The nanobody in this run covered a patch on a GNAT family acetyltransferase from Rhodobacterales where helices lie beside strands, bringing leucines and a tryptophan together with several charged side chains. Every effect described here was computed from predicted structures, and none was confirmed by experiment.

Target sequence: MTVLTHIPVTPRGYEQAFFTSATLPVLTTERLSVRAPNLDDFEVYASIACSERGKHLGGPKTRAEAWADYAQMCATWVLRGHGIWTVTSDSVPIGFVRIGTEPGDEAHELGFMFTEAGEGHGYAHEASQAALLHARDTLHLPELVSYIHASNTRAIALAERLGAKHRGTLNGNRTYRYWGPRG

Starting nanobody: QVQLQESGGGLVQAGESLRLSCAASGGTSSLSNMGWFRQAPGKEREFVASIDLFNGKPYAMDFVKGRFTISRDNSKNTLYLQMNSLKPEDTAVYYCAADRSLDTTTDPNEYDYWGQGTQVTVSS

Predicted complex (target, then binder):
């Protein structure tokens, strides 16, 4: 049982959600679509956030905590003009990338999380590179980082392959900077 | 492993032109910027010009603006430096460099990969 299966989206609610989602940027890569999140994608998000794979995302989270995080990252599209995307390969959700910020952050953050099925194909690099280009060339963000715990060697390796440089520590995480600082 | 190989250096007379090439191979999909640095004897390596591999936007230092043009061949992973109106002070070893970062920088310590260099000598 999941929270999402209790009350279906109404037909008129679906129409409004569809129109809102259609205003969000879609990033296309050689193999991937980086598209607006939808309600059904929460199951994929929760499958990561609520499992051992979510350890480095503040988890493993309860399903209610995962929903709160997912919902707020969707809402920042409205509030900030950026948020979470669903990454798909052949229309199948395999992960997420996010441009955002949390209270206490000193810069905008690139976040990424992928299912086990989405690993080992270079998809995380491909999708994250598209998000980086959007953040730089469309959003014109003055600085972009990822905050990564030292034990998360996979995420560190990805950030480094994307060109990030280790630039200190914030709240127990390493700061990997993609660009910045700016005056 | 990314490898960069320069070619096209040589001896030329002041006022002449020369075109440098840099062939990139081995994992080049991770690269975001490529550029040229130069180092004259007794001097530090200095930035000349770079190009963003995604949007093609060039950036060049003022001392070469209007004389040097950076460009690339999208299909061949090849970077070019067209050097016109060469002066004796352009004499240096020219290095191709590449960077995974989307951030444009003139700091040589921020570039991830380097070629071995090609000598350009401009006689008066």
């Amino acid at each position: 049982m999941t929270v999402l299966t209790h009350i279906p989206v109404t037909p008129r609610g679906y129409e409004q959600a569809f129109f809102t989602s259609a205003t969000l940027p879609v990033l296309t890569t050689e193999r991937l679509s980086v598209r607006a999140p939808n309600l059904d994608d929460f199951e994929v998000y929760a499958s990561i956030a609520c499992s051992e794979r979510g350890k480095h995302l503040g988890g493993p989270k309860t399903r209610a905590e995962a929903w709160a995080d997912y919902a707020q990252m969707c809402a920042t599209w409205v509030l900030r003009g950026h948020g979470i995307w669903t990454v798909t390969s052949d229309s199948v959700p395999i992960g997420f990338v996010r441009i955002g910020t949390e209270p206490g952050d000193e810069a905008h953050e690139l976040g990424f999380m992928f299912t086990e099925a989405g690993e080992g194909h270079g998809y995380a690099h491909e999708a994250s590179q598209a998000a980086l280009l959007h953040a730089r060339d469309t959003l014109h963000l003055p600085e972009l980082v990822s905050y990564i715990h030292a034990s998360n060697t996979r995420a560190i390796a990805l950030a480094e392959r994307l060109g990030a440089k280790h630039r200190g520590t914030l709240n127990g995480n390493r700061t990997y900077r993609y660009w910045g600082p700016r005056g | 492993q990314v490898q960069l190989q320069e070619s096209g250096g040589g001896l030329v007379q002041a006022g002449e032109s020369l075109r440098l090439s840099c062939a990139a191979s081995g994992g080049t999909s991770s690269l975001s910027n490529m550029g040229w640095f130069r180092q004259a004897p007794g001097k530090e390596r200095e930035f000349v010009a770079s190009i963003d591999l995604f949007n093609g936007k060039p950036y060049a230092m003022d001392f070469v603006k209007g004389r040097f043009t950076i460009s690339r061949d999208n299909s061949k992973n090849t970077l070019y430096l067209q050097m016109n109106s060469l002066k004796p002070e352009d004499t240096a070893v020219y290095y191709c460099a590449a960077d995974r970062s989307l951030d444009t920088t003139t700091d040589p310590n921020e570039y991830d990969y380097w070629g071995q260099g090609t000598q350009v000598t401009v006689s008066s």

Numbering is sequential along each chain, so all residues named from 125 upward are the target's and all lower ones the nanobody's. Each step was built on, and compared with, the best design so far, called the template.

The first step changed Arg100 to Asn and Thr104 to Ile, both in CDR3. Arg100 had lain against target Arg161 and hydrogen-bonded to the Glu160 backbone, close to the like charge of Lys165; Thr104 had no steady contact. The predicted effect was positive, and this became the template. Asn100 bonded to the backbone of Glu160 and Arg161, Ile104 grazed Arg182, and Asn55 gained a hydrogen bond to Asp137, though Ser101 lost its bond to Tyr178. Removing a positive charge from a basic neighborhood plausibly helped.

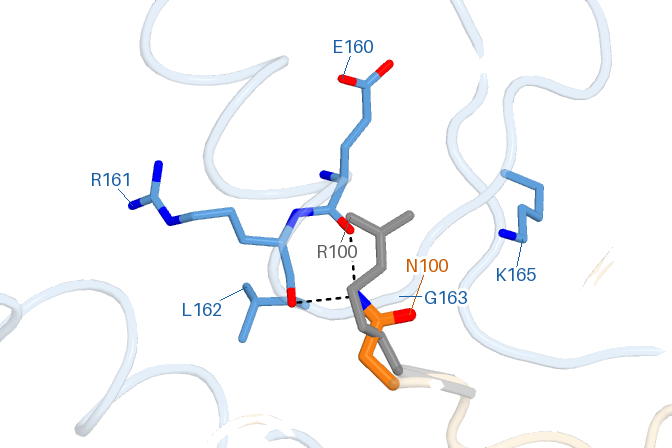
Arg100 to Asn near target Glu160, Arg161 and Lys165, with the old side chain gray, the new one orange and target residues blue. Here and below, any dashes link polar atoms that lie close in one sampled model; the description keeps to bonds found in a majority of the models.

Next came Phe54 to Leu in CDR2, with Leu102 to Gln and Asp103 to Asn in CDR3. Phe54 had rested on target Gln129 and Leu133. Leu102 had nestled among Leu132, Leu133, Arg136 and Trp179, its backbone bonded to Arg136, while Asp103 touched Trp179 and paired with Arg182. The variant ranked far worse and could not be placed reliably. A polar amide in the hydrophobic site was one likely cost.

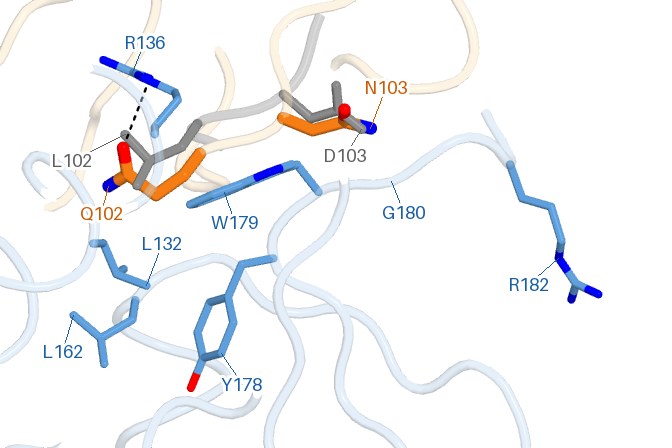
Leu102 to Gln and Asp103 to Asn, with target Leu132, Arg136, Trp179 and Arg182.

Step three combined Ser32 to Phe in CDR1 with Phe54 to Val and Lys57 to Leu in CDR2. Ser32 had brushed target Gln129, Phe54 had covered Gln129 and Leu133, and Lys57 had no regular partner. The predicted effect was strongly negative, leaving the binding mode uncertain. Valine may have been too short to replace the ring.

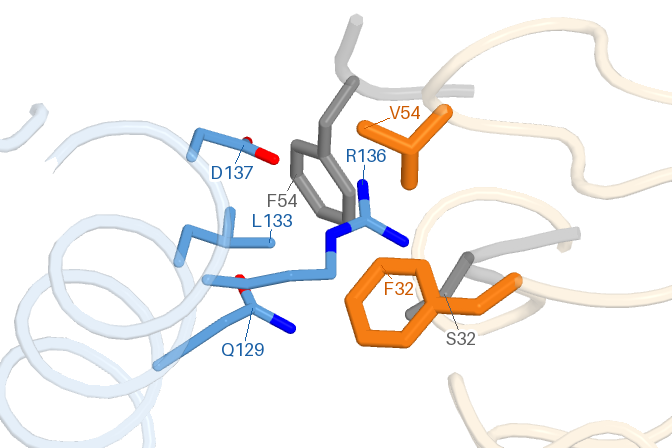
Phe54 to Val and Ser32 to Phe, with target Gln129 and Leu133.

The fourth step took Ser32 to Tyr, Asp52 to Trp and Asn100 to Gln. Besides Ser32's light contact and Asn100's backbone bonds, this involved the salt bridge from Asp52 in CDR2 to target Arg136. It ranked far worse, without a dependable pose. Tryptophan could not replace that charge pair, though the other mutations may have contributed.

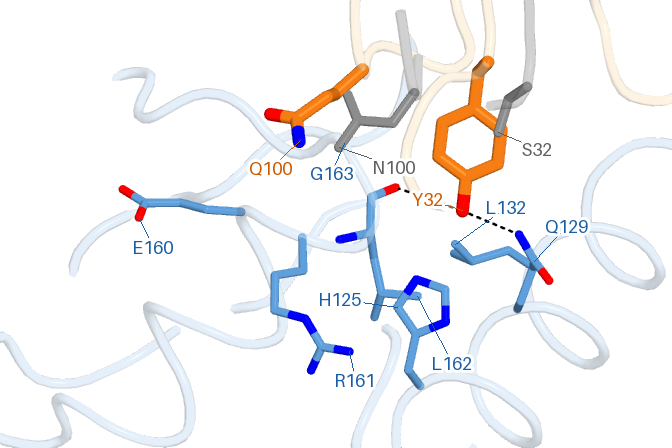
Asn100 to Gln and Ser32 to Tyr, with target Gln129, Glu160 and Arg161.

Ser32 to Tyr was then paired with Asn100 to Ala, again altering the residues beside target Gln129 and the Glu160–Arg161 backbone. The design ranked worse. Tyr32 hydrogen-bonded to Gln129 and the Leu162 backbone and leaned on Leu133, but Ala100 only skimmed Gly163. Leu102 lost its Leu133 contact and its bond to Arg136, and Glu110 lost its salt bridge to Arg167. The new contacts apparently did not repay those given up.

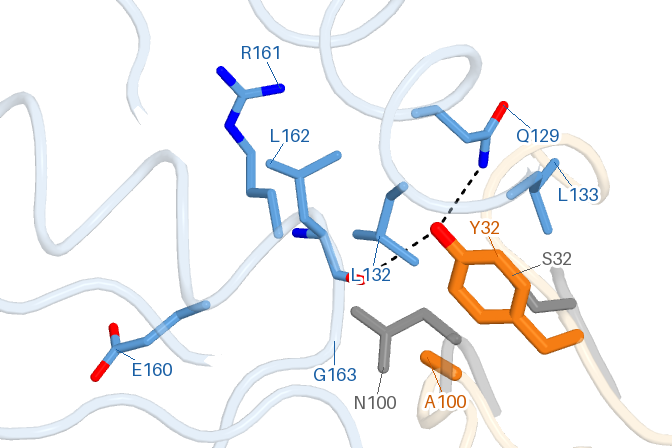
Ser32 to Tyr and Asn100 to Ala, with target Gln129, Leu133, Arg161 and Leu162.

Step six changed Ser30 to Asp in CDR1, and Ser101 to Thr and Thr105 to Leu in CDR3. Of these, only Ser101 had a steady contact, a light one with target Gly163. The predicted effect was positive, and all three mutations entered the template. Asp30 formed a salt bridge with Arg161, Thr101 grazed Gly163 and Tyr178, and Leu105 reached Lys165. Asp99 and the Glu110 backbone also engaged Lys165, and Ile104 settled against Arg182. Better charge matching seemed a likely contributor, though no mutation was isolated.

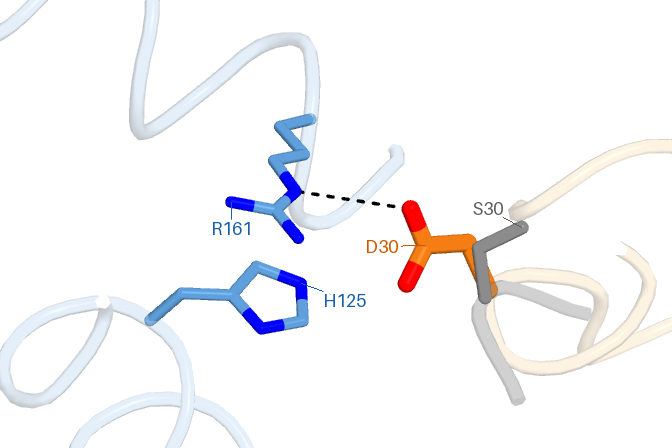
Ser30 to Asp, with target His125 and Arg161.

Phe54 to Tyr and Leu102 to Ile followed, at the ring over target Gln129 and Leu133 and the leucine between Leu132 and Trp179. This pair ranked worse. Tyr54 added a hydrogen bond to Gln129, Ile102 kept all of leucine's partners, and Thr101 bonded to Gly163, while Asn100 lost touch with Glu160 and Gly163. So modest a reshuffle did not clearly explain the result.

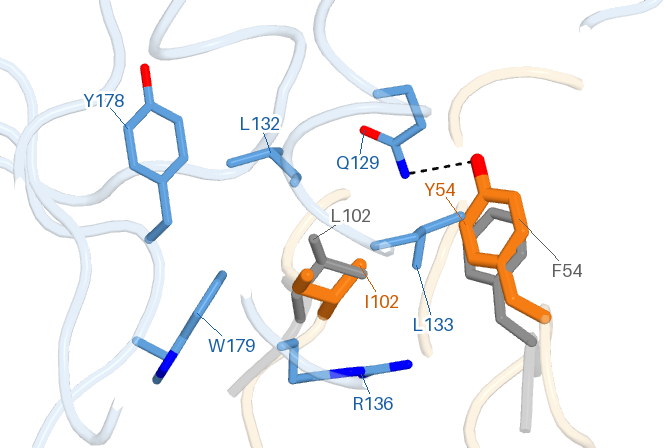
Leu102 to Ile and Phe54 to Tyr, with target Gln129, Leu132, Leu133 and Trp179.

In step eight, Asp52 to Leu and Asn100 to Phe replaced the partners of target Arg136 and of the backbone around Arg161. The predicted effect was strongly negative, and no trustworthy complex emerged. Neither hydrophobic side chain could supply the polar bonds of its predecessor.

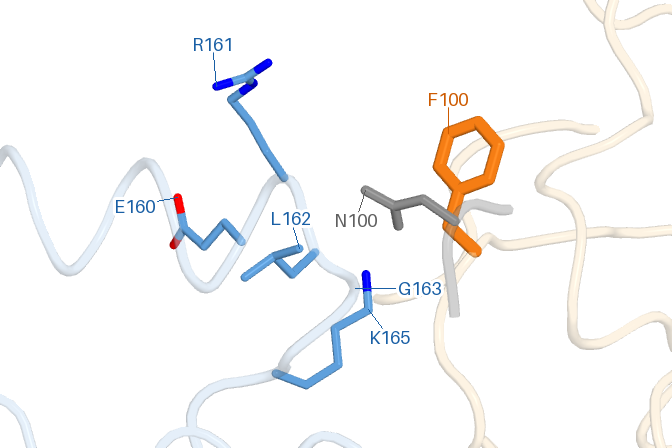
Asn100 to Phe, with target Glu160, Arg161, Gly163 and Lys165.

The ninth step returned Asp30 to Ser and changed Leu102 to Arg. The aspartate had paired with target Arg161, and the leucine had occupied the site by Trp179. The result ranked far worse, with its placement unresolved. It gave up a salt bridge and probably forced a positive charge among hydrophobic residues next to Arg136.

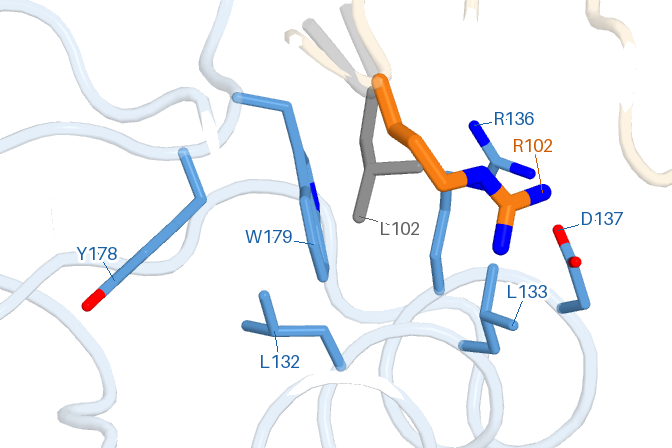
Leu102 to Arg laid onto the template's pose, with target Leu132, Leu133, Arg136 and Trp179.

Step ten joined Asn33 to Arg, at a CDR1 position without steady contacts, to Phe54 to Tyr, over target Gln129 and Leu133. It ranked better and became the template. Tyr54 kept the ring's contacts and Leu105 pressed closer to Lys165. Yet Arg33 sat near the like charge of Arg136, Leu102 lost its bond to that residue, and Asn100 let go of Glu160 and Gly163, so the contacts did not account for the gain. Tyrosine's acceptability here did cast suspicion on Ile102 in step seven.

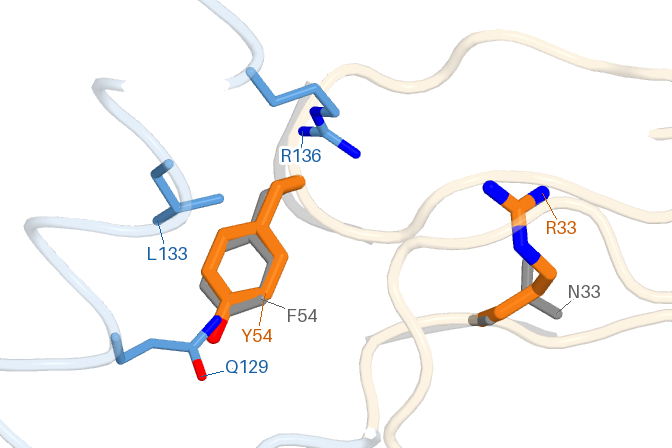
Phe54 to Tyr and Asn33 to Arg, with target Gln129, Leu133 and Arg136.

Asp52 to Trp was next combined with Asn55 to Phe, both in CDR2. Asp52 had paired with target Arg136, and Asn55 had lightly touched Arg136 and Asp137. The predicted effect was strongly negative, with no reliable docking. Two large rings probably suited this charged stretch of helix poorly.

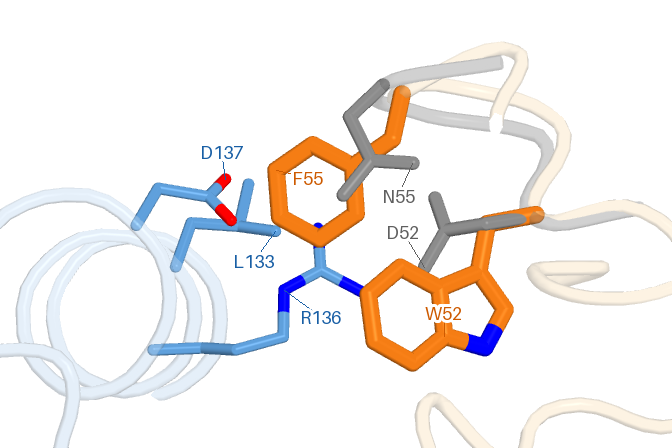
Asn55 to Phe and Asp52 to Trp laid onto the template's pose, with target Leu133, Arg136 and Asp137.

Step twelve changed Asn55 to Tyr, at that same light contact, and Thr106 to Trp, at a CDR3 position with no regular partner. The design ranked far worse. Tyr55 lay against target Asp137, Trp106 lay against Arg182, and Tyr54 and Asn100 gained hydrogen bonds, while Leu105 eased off Lys165. These contacts offered little explanation for so large a drop.

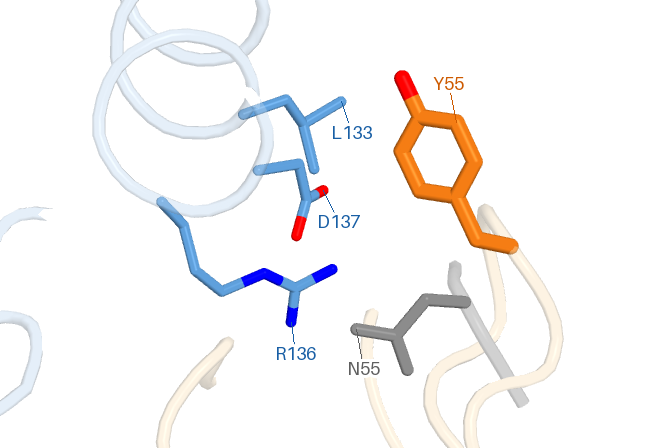
Asn55 to Tyr, with target Leu133, Arg136 and Asp137.

Then came Asp30 to Trp and Asn55 to Trp, replacing the partner of target Arg161 and the small amide beside Arg136 and Asp137. Their predicted effect was strongly negative, and the pose was uncertain. The lost salt bridge or the added bulk could have been responsible.

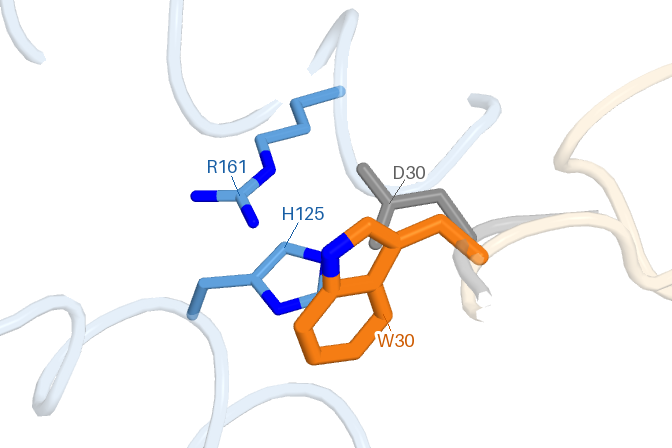
Asp30 to Trp laid onto the template's pose, with target His125 and Arg161.

Step fourteen took Tyr54 to Leu and Leu102 to Val. Tyr54 had spanned target Gln129 and Leu133, and Leu102 had touched Leu132, Leu133 and Trp179. The variant ranked worse. Leu54 retained only Leu133, while Val102 gained contact with Arg136 but no longer reached Leu133. The smaller side chains probably covered the helix less completely.

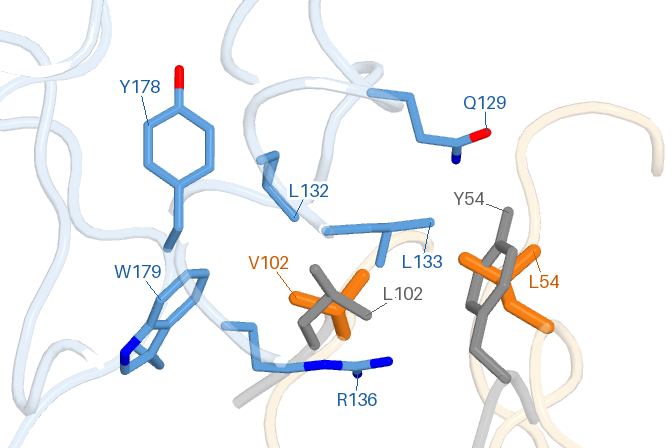
Leu102 to Val and Tyr54 to Leu, with target Gln129, Leu133, Arg136 and Trp179.

Three aspartates changed in step fifteen: Asp30 to Glu, Asp52 to Tyr and Asp103 to Trp. They had contacted target Arg161, Arg136 and Trp179, respectively. This ranked far worse, and the nanobody could not be positioned with confidence. Stripping acidic groups from a binder facing so many arginines was a plausible cause.

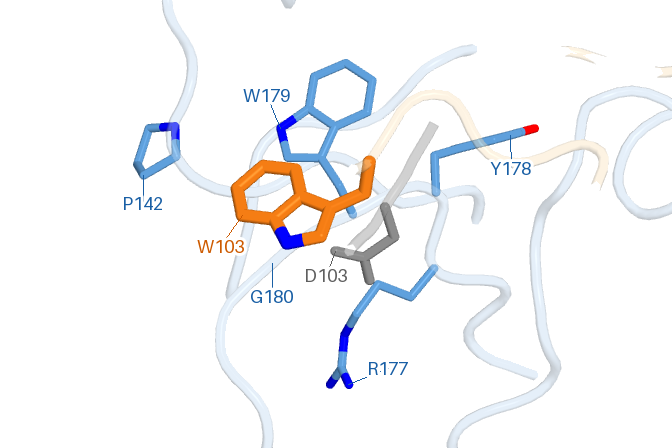
Asp103 to Trp, with target Arg177, Tyr178 and Trp179.

Step sixteen made Ser32 to Thr, at the faint contact with target Gln129, and Leu102 to Ile, amid Leu132, Leu133 and Trp179. The predicted effect was strongly negative. Thr32 still brushed Gln129, Ile102 kept leucine's partners and added Arg136, and Leu105 loosened from Lys165. Branching near the backbone may have fitted poorly, but the contacts left the size of the loss unexplained.

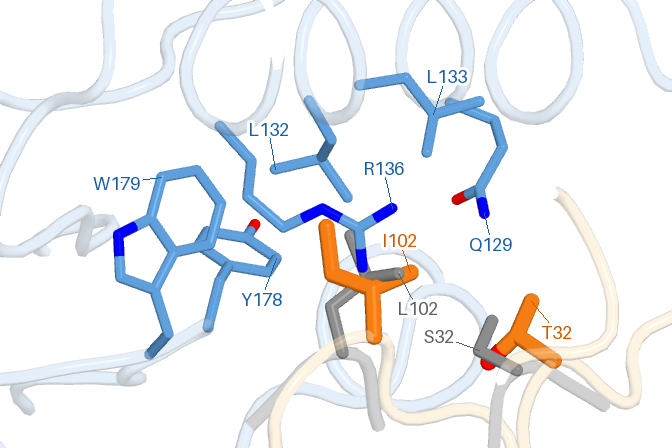
Leu102 to Ile and Ser32 to Thr, with target Gln129, Leu132, Leu133 and Trp179.

The best design was the template from step ten, carrying Ser30 to Asp, Asn33 to Arg, Phe54 to Tyr, Arg100 to Asn, Ser101 to Thr, Thr104 to Ile and Thr105 to Leu. It ranked far better than the start, and its interface was predicted with confidence.

Final nanobody: QVQLQESGGGLVQAGESLRLSCAASGGTSDLSRMGWFRQAPGKEREFVASIDLYNGKPYAMDFVKGRFTISRDNSKNTLYLQMNSLKPEDTAVYYCAADNTLDILTDPNEYDYWGQGTQVTVSS

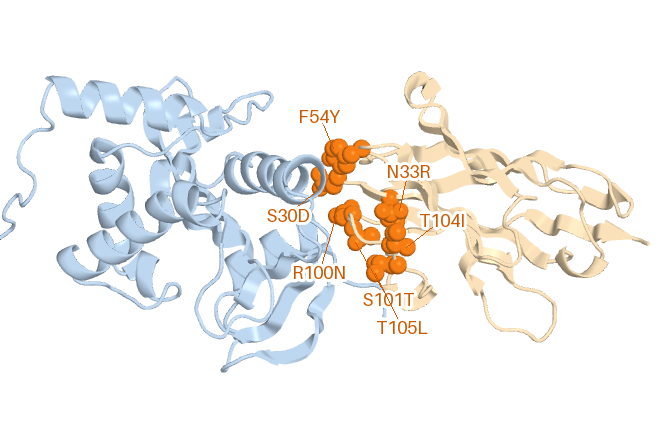
The final complex, with the target pale blue, the nanobody pale orange and side chains that differ from the start as orange spheres.

Overall, the predictions favored a hydrophobic center ringed by acidic side chains. The center was nanobody Leu102 against target Leu132, Leu133 and Trp179, with an aromatic ring at 54 over Gln129 and Leu133. Around it, Asp30 paired with target Arg161, Asp52 with Arg136, Asp99 with Lys165 and Glu110 with Arg167. A small neutral amide at 100 suited the backbone near Arg161, while Asp103 lay against Trp179, Leu105 against Lys165 and Tyr59 against Arg182.

The predictions disfavored designs that replaced Leu102, even conservatively, or that removed Asp52 or Asp103, put an aliphatic residue at 54, enlarged Ser32 or placed a ring at 55. Because mutations always came in groups, these were patterns across designs, with no single mutation's effect established.